# Reading the interface of a minibinder against a bacterial dehydrogenase

The starting design was a 72-residue minibinder, with two helices and part of its sheet resting against a putative bacterial short-chain dehydrogenase. All structures and shifts in binding described here were computed, and none was checked by experiment.

Target sequence: MSDVSAYSASKFAVIGFTNSLAKEVAKEGITVNALCPGIVGTGMWRGDDGLAKAFAKEGETEEQSWERNQESLLPQGEAQTPEDMGALVVYLASAAHVTGQAIAVDGGFGL

Starting binder: GLDDDAYVLIFDRDGDDPVVIPVPADDEREREVKERIKEFLKSVPPNGSYAVIVVADDGRLPEPIVEFFREN

Predicted structure:
């Protein structure tokens, strides 16, 4: 079984937590939703200890590895930004009837 | 998923500043964190408040998300 199954299990854990909490607070007028990022250019990926440098091929700079990994790992070929995450959060803050949802903003990474 | 660093962002739809609650990823502490969130939510007026659970890879996502929210 590949890395897809481990990723799917983690996604189900987020769904379970989100659903449970959403049910418990729904009558209070509180919505509960989860945001699942894909690949974002933060410290996990960028910088001296980041995955882009760790995955760099011989002769590749960190930046070259970052560009290549975006293209190869993401169906959309481009990493998401923190602002992409924030846009969903702004929507959910006003979405009174959206609750219990786990929404990926991931450029297709989780498929 | 929840075994990565994660953060709960709690927004008041009429309020200004969200509350950020770090969630240690793990199986047993997940239940403890859920109870802490529910206890916090009982202490605020239930006037459109909500919680968004953010699964963050390195903990740097909550700050720019909060900043985006303040601007929009």
């Amino acid at each position: 079984m590949s890395d897809v199954s481990a990723y799917s299990a983690s996604k189900f854990a987020v769904i379970g937590f989100t659903n449970s909490l959403a049910k418990e607070v729904a009558k209070e007028g509180i919505t509960v939703n989860a945001l699942c990022p894909g690949i974002v250019g933060t410290g996990m990926w960028r910088g001296d200890d980041g995955l882009a440098k760790a995955f760099a091929k011989e002769g590749e700079t960190e930046e070259q590895s970052w560009e290549r990994n975006q293209e190869s790992l993401l169906p959309q070929g481009e990493a998401q930004t923190p602002e992409d995450m924030g846009a969903l959060v702004v929507y959910l803050a006003s979405a009174a009837h959206v609750t219990g949802q786990a929404i990926a903003v991931d450029g297709g990474f989780g498929l | 998923g929840l075994d990565d660093d994660a953060y709960v962002l709690i927004f008041d739809r009429d309020g200004d500043d969200p509350v950020v609650i770090p969630v240690p990823a793990d199986d047993e502490r997940e239940r403890e964190v859920k109870e802490r969130i529910k206890e916090f939510l009982k202490s605020v007026p239930p006037n459109g408040s909500y919680a968004v659970i953010v699964v963050a890879d390195d903990g740097r996502l909550p700050e720019p998300i909060v900043e985006f929210f303040r601007e929009n």

The binder's first helix lay against target Phe17 and Leu21, with salt bridges to Glu24. Its second helix covered a largely hydrophobic stretch from target Pro82 to Ala93, and its third strand passed target Ile30. This design was the first running best. Every change below was made in the binder.

## The helical faces and the third strand

The first variant combined Leu2Val, Ile37Met, Tyr50Phe and Phe68Trp. On the target, the leucine had touched Ala13 and Val14, the isoleucine Leu21, the tyrosine Ile30, and the phenylalanine Glu83, Gly86, Ala87 and Val90. The predicted interface was far less stable, and the binder could not be placed reliably. Tryptophan may have fitted poorly against the target helix, though any of the changes could have contributed.

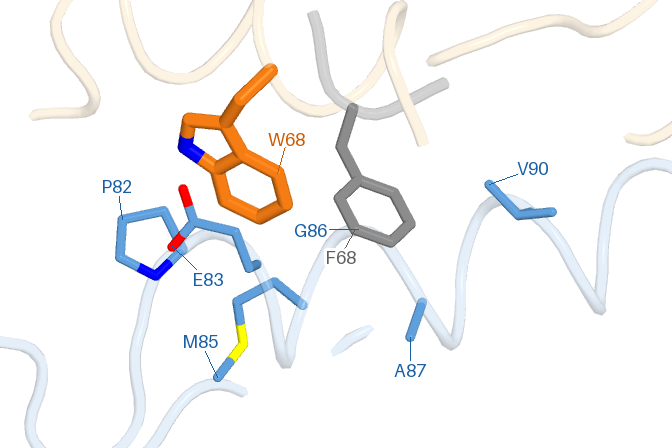
Phe68Trp overlaid on the earlier pose, with the old side chain gray, the new one orange, and target residues including Glu83, Gly86 and Val90 blue. Only one of the repeated predictions is pictured each time, with dashes for its possible hydrogen bonds; the description keeps to bonds found in a majority of the models.

Next came Ile37Pro, at the contact with target Leu21, and Ala51Leu, where alanine had grazed target Thr31. Bearing these changes, the binder was expected to bind far less strongly. No dependable arrangement emerged. Proline lacks the backbone NH that a helix needs, making it a plausible but unproven cause.

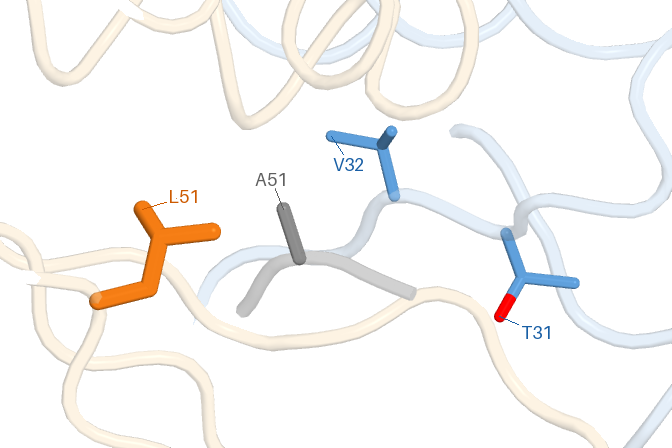
Ala51Leu overlaid on the earlier pose, beside target Thr31 and Val32.

Ile53Val shortened a side chain that had brushed target Asn33 and Leu35, while Leu61Ala trimmed one lying against target Pro37, Thr42, Pro82 and Met85. Calculations indicated that the pair was roughly neutral toward complex formation, and it was not kept. Binder Val53 met target Leu92, while binder Ala61 made no lasting contact. Either a gain offset a loss or neither mattered much.

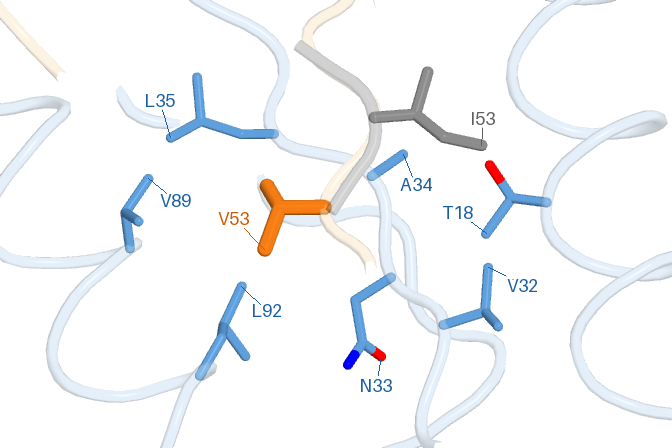
Ile53Val among target Asn33, Leu35, Val89 and Leu92.

Glu30Arg altered a neighbor of target Phe17, and Ala51Pro the light contact with target Thr31. Together they rendered the binder less potent in the prediction. Binder Arg30 still touched target Phe17, now joined by binder Val23, and the proline reached target Ala93. However, the binder shifted, and its Arg13, Asp58 and Leu61 lost contact with target Ala93, Met44 and Pro82, respectively. Proline may have distorted the strand.

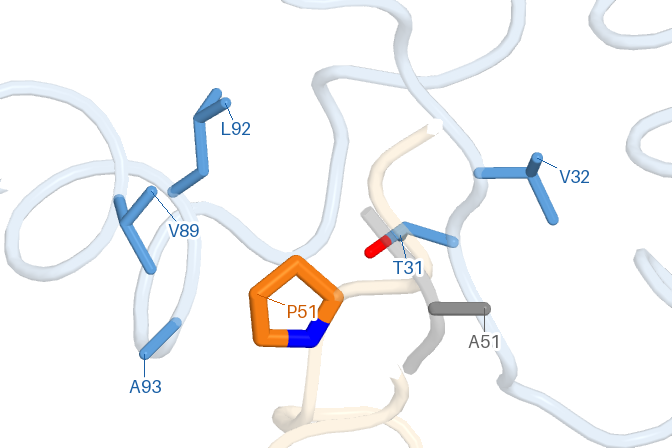
Ala51Pro with target Thr31, Leu92 and Ala93.

Another variant carried Lys34Arg, Ala51Leu, Leu61Arg and Ile65Lys. The lysine had touched target Phe17 and Leu21 and bonded to Ser20 and Glu24. The alanine had bordered target Thr31, and the leucine and isoleucine had shared target Met85. Binding-wise, this variant was predicted to be severely impaired. It had no trustworthy placement, perhaps because charges on the second helix's hydrophobic face were costly to bury.

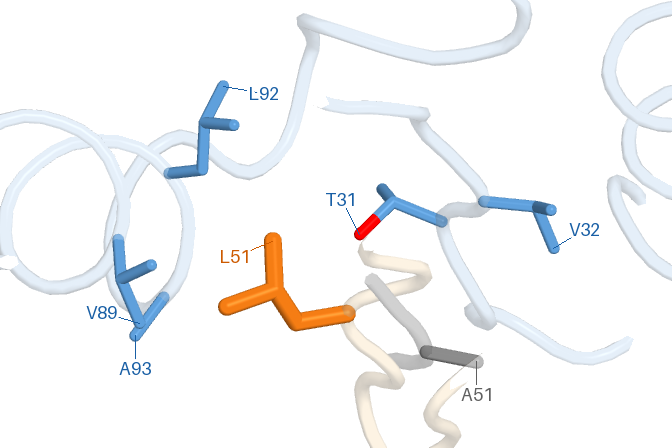
Ala51Leu with target Thr31, Val89, Leu92 and Ala93.

Ile37Arg and Phe68Trp changed the residues covering target Leu21 and the patch around target Gly86. The modelled interface came out much less stable, with no well-defined binding position. A charge against leucine and an oversized ring were both reasonable suspects.

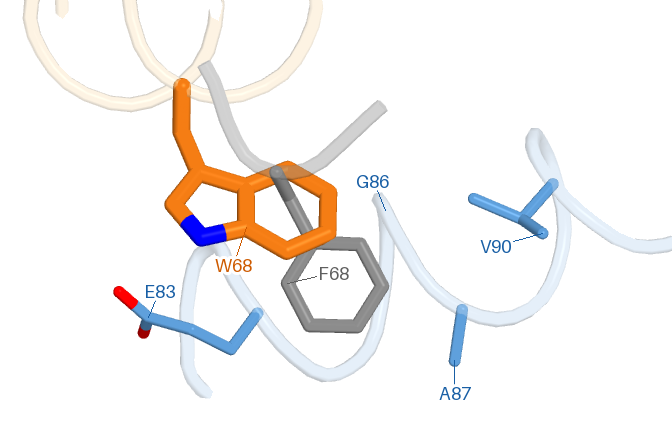
Phe68Trp superimposed on the earlier pose, facing target Glu83, Gly86, Ala87 and Val90.

## The sheet and its neighboring loops

Tyr50Glu and Ala51Leu replaced adjacent residues that had rested on target Ile30 and skimmed Thr31. With both, the binder was predicted to bind far more weakly, and its position was uncertain. Glutamate would cover isoleucine poorly. Ala51Leu had now recurred in several large losses, though never on its own.

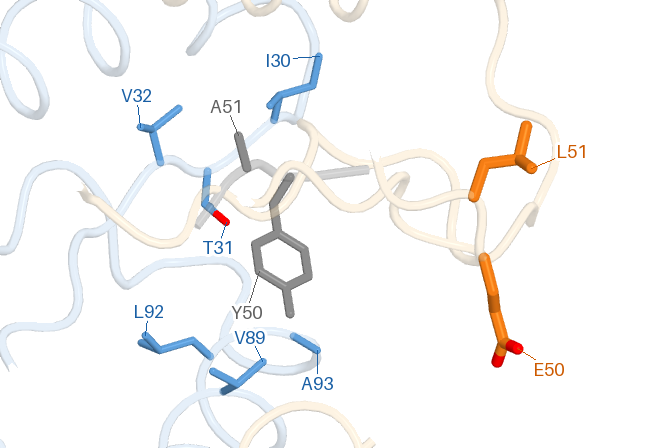
Tyr50Glu and Ala51Leu overlaid on the earlier pose, near target Ile30, Thr31 and Ala93.

Ser49Glu and Val52Asn, at faint contacts with target Gly29 and Asn33, came with Phe68Gln and Phe69Ile, where both rings had touched target Val90. The calculations strongly disfavored complex formation and gave no reliable arrangement. Removing both rings probably stripped hydrophobic cover from the target helix, although the other changes could also have mattered.

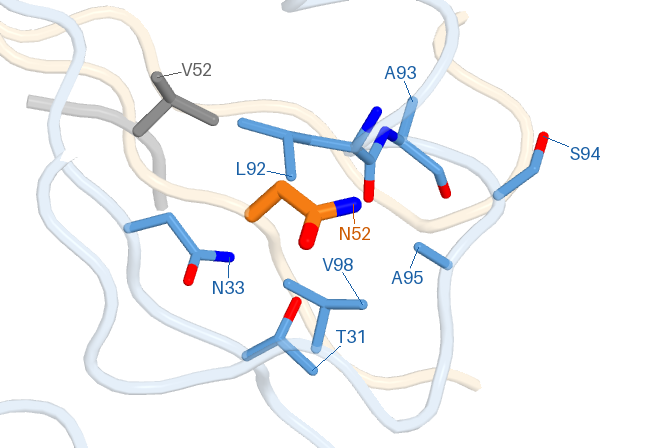
Val52Asn superimposed on the earlier pose, near target Thr31, Asn33 and Leu92.

Arg13Glu reversed a charge beside target Ala93 and Ser94, while Lys34Gln neutralized a salt-bridge partner of target Glu24. The pair made the binder far less potent in the model, leaving no credible placement. Lost positive charge was one possible cause, but there were no new contacts to support that reading.

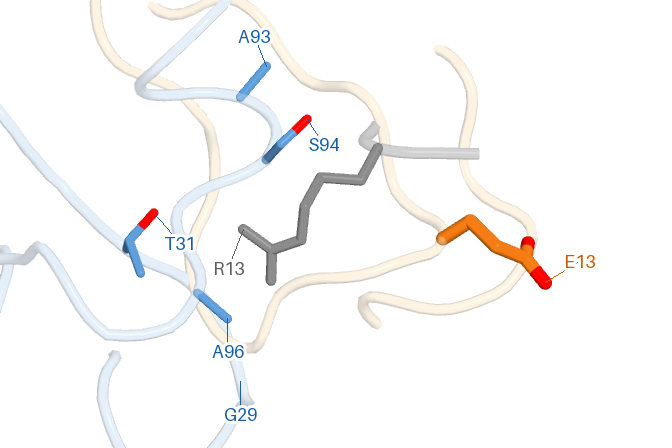
Arg13Glu overlaid on the earlier pose, beside target Thr31, Ala93 and Ser94.

Pro46Lys and Asp57Tyr changed loop residues with no persistent target contact, alongside Tyr50Gln against target Ile30 and Val52Ile near target Asn33. Predicted binding was impaired, and the binder's position was unresolved. As with glutamate at position 50, losing the ring over target Ile30 may have contributed.

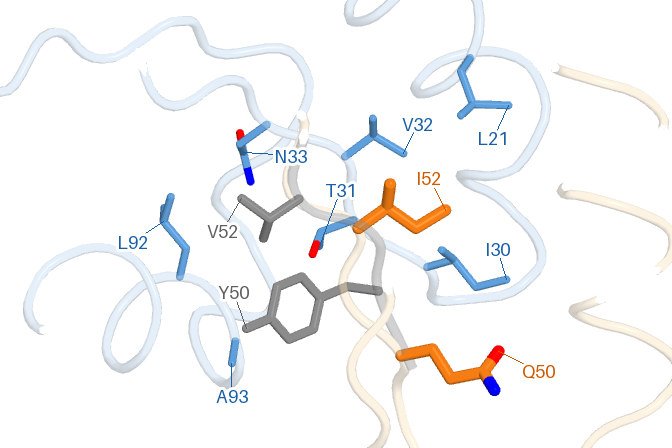
Val52Ile and Tyr50Gln with target Ile30, Thr31, Val32 and Asn33.

The next variant joined Arg13Asn, Pro46Met, Val54Pro and Phe69Asp. The arginine and phenylalanine had both touched target Ala93, the valine had grazed target Leu35, and the original proline had no regular partner. The computed interface was far less stable, with no clear docking position. Proline in a strand and aspartate against a hydrophobic patch each offered a likely explanation.

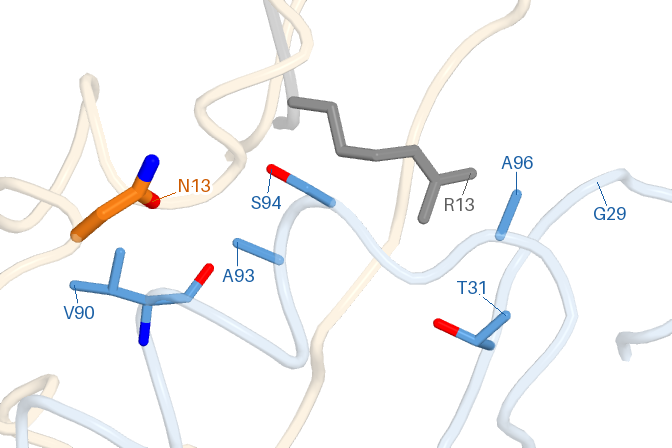
Arg13Asn superimposed on the earlier pose, near target Thr31, Ala93 and Ser94.

Pro45Arg, at a loop position without sustained target contact, was paired with Ile53Val, near target Asn33 and Leu35. Bearing these, the binder was predicted to bind more strongly and became the running best. Binder Val53 settled against target Val89, while binder Arg45 found no steady partner. Valine may have seated the strand better, but it had also appeared in a neutral variant, so an indirect effect of the loop change remained possible.

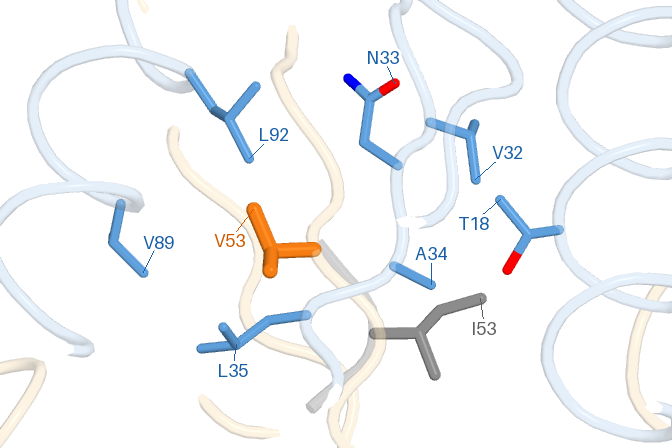
Ile53Val beside target Leu35, Val89 and Leu92.

## Around target Leu92 and Gly86

Lys38Thr, Ala51Ser, Ala56Leu and Phe68Tyr were made on that new background. There, the lysine had touched target Leu21 and Val25 and paired with Glu24. Binder Ala51 had rested on target Ala93, binder Ala56 had skimmed target Val14, Leu35 and Pro37, and the phenylalanine had covered the target's Gly86 patch. Calculations indicated that the set favored complex formation, and all four changes were carried forward.

Binder Ser51 kept the contact with target Ala93 and hydrogen-bonded to the backbone of Leu92. Binder Leu56 reached target Lys11 and Val14 and paired backbones with Leu35, while the tyrosine covered target Gly86, Ala87 and Val90. Elsewhere, binder Arg29 bonded to target Ser10, and binder Leu41 and Arg60 met target Val25 and Thr42, respectively. Binder Thr38 had no lasting contact, and binder Lys34 lost its bonds to target Ser20 and Glu24. Better strand anchoring plausibly outweighed the lost salt bridges, though no single change could take the credit.

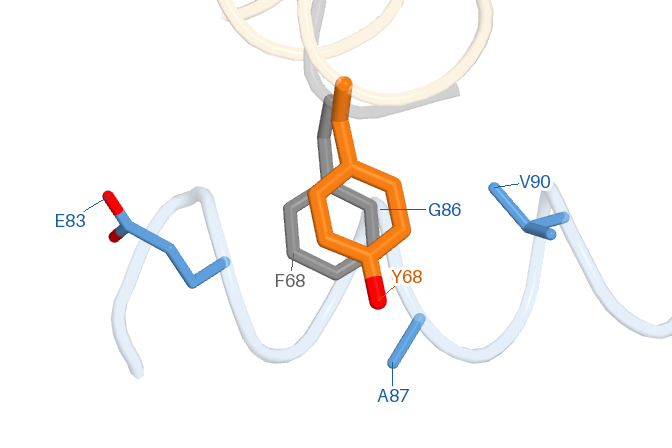
Phe68Tyr facing target Glu83, Gly86, Ala87 and Val90.

Ser51Tyr replaced the serine bonded to target Leu92. With it came Leu61Met, Tyr68Leu and Phe69Gln, at residues that had lined the target helix from Pro82 to Ala93. These left the binder about equally potent in the prediction and were not kept. Binder Tyr51 lay against target Val89, Leu92 and Ala93, the new leucine touched only target Gly86, and the methionine and glutamine had no steady partners. The binder shifted, bringing its Val8 and Val23 onto target Phe17 and regaining the bond to Ser20, while losing bonds to target Thr31 and Ser10. New packing may have compensated for the losses.

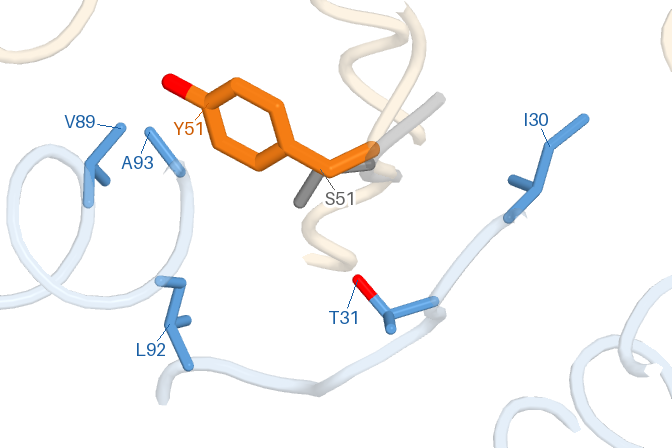
Ser51Tyr with target Val89, Leu92 and Ala93.

Ser51Gln changed the same serine, and Arg60Glu a residue lying on target Thr42 and Gly43. In computed binding, this variant was impaired. The glutamine touched target Ala93 without bonding to Leu92, and the glutamate retained only target Thr42. Binder Arg13 also lost its hydrogen bonds to target Thr31 and Ala93, and binder Leu41 left target Val25. Glutamine perhaps supplied neither serine's short-reach bond nor tyrosine's broad packing, although the charge reversal could have contributed.

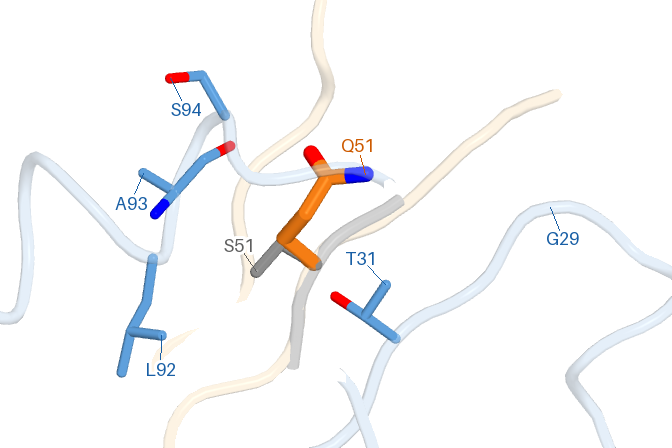
Ser51Gln near target Thr31, Leu92 and Ala93.

## The first helix and the interface rim

Ile37Met changed the residue against target Phe17 and Leu21, and Tyr68Gln the ring over target Gly86, Ala87 and Val90. The resulting interface was predicted to be less stable. Methionine kept only target Leu21 and glutamine only target Gly86. Thinner packing on both helices probably outweighed a new bond from binder Asp58 to the backbone of target Gly43.

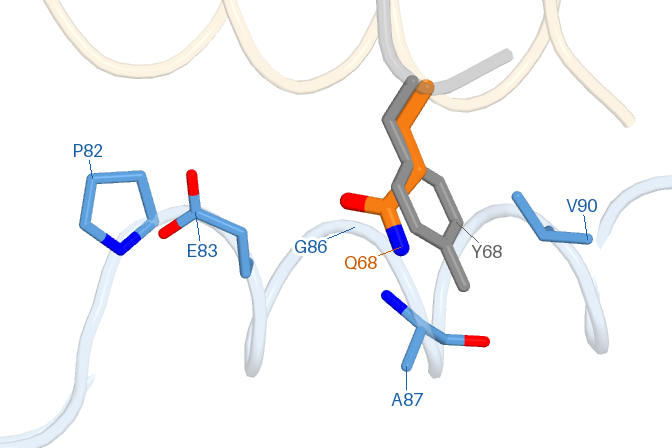
Tyr68Gln facing target Gly86, Ala87 and Val90.

Asp4Asn altered a glancing contact with target Met44, and Arg29Ile replaced the arginine bonded to target Ser10. Bearing both, the binder was expected to bind more strongly and became the running best. The asparagine had no consistent contact, the isoleucine only brushed target Ser10, and binder Leu41 lost touch with target Val25. The contacts did not explain this gain.

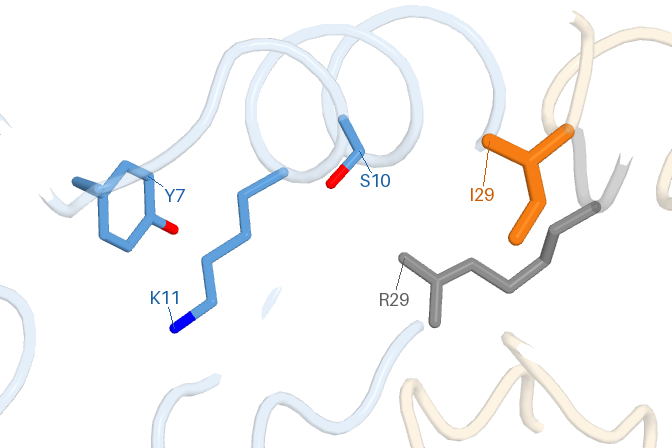
Arg29Ile beside target Tyr7, Ser10 and Lys11.

## The whole interface

The best design overall carried Asp4Asn, Arg29Ile, Lys38Thr, Pro45Arg, Ala51Ser, Ile53Val, Ala56Leu and Phe68Tyr. Its predicted binding was far better than that of the start, and its interface was modelled with confidence.

Final binder: GLDNDAYVLIFDRDGDDPVVIPVPADDEIEREVKERITEFLKSVRPNGSYSVVVVLDDGRLPEPIVEYFREN

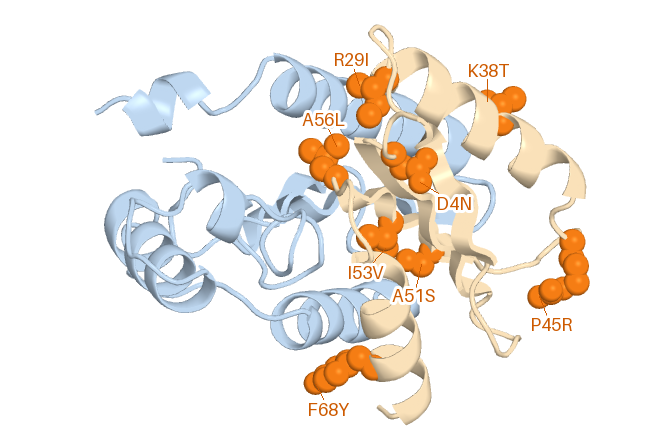
The final complex, with the target pale blue, the binder pale orange, and side chains that differ from the start shown as orange spheres.

The predictions favored a binder whose third strand paired backbone to backbone with the target from Gly29 to Leu35, through binder Tyr50, Val52, Val54 and Leu56. The preferred strand had an aromatic ring over target Ile30, a compact valine at 53, and a leucine reaching target Lys11 and Val14. Serine at 51 bonded to the target backbone, though tyrosine there appeared in a neutral variant, so small size was not essential. Nearby, binder Arg13 hydrogen-bonded to target Thr31 and Ala93.

Around that strand, the predictions favored hydrophobic cover. Binder Ile37 lay on target Phe17 and Leu21, while binder Phe11, Leu61, Ile65, Tyr68 and Phe69 lined the target from Pro82 to Ala93. The salt bridges to target Glu24 proved dispensable in the models.

The calculations disfavored variants with proline in the first helix or third strand, charges replacing hydrophobic contacts, glutamate or glutamine at 50, leucine or glutamine at 51, tryptophan or glutamine at 68, or a replacement for binder Arg13. Because these changes always came with others, they are reasons for caution, and their individual effects remained untested.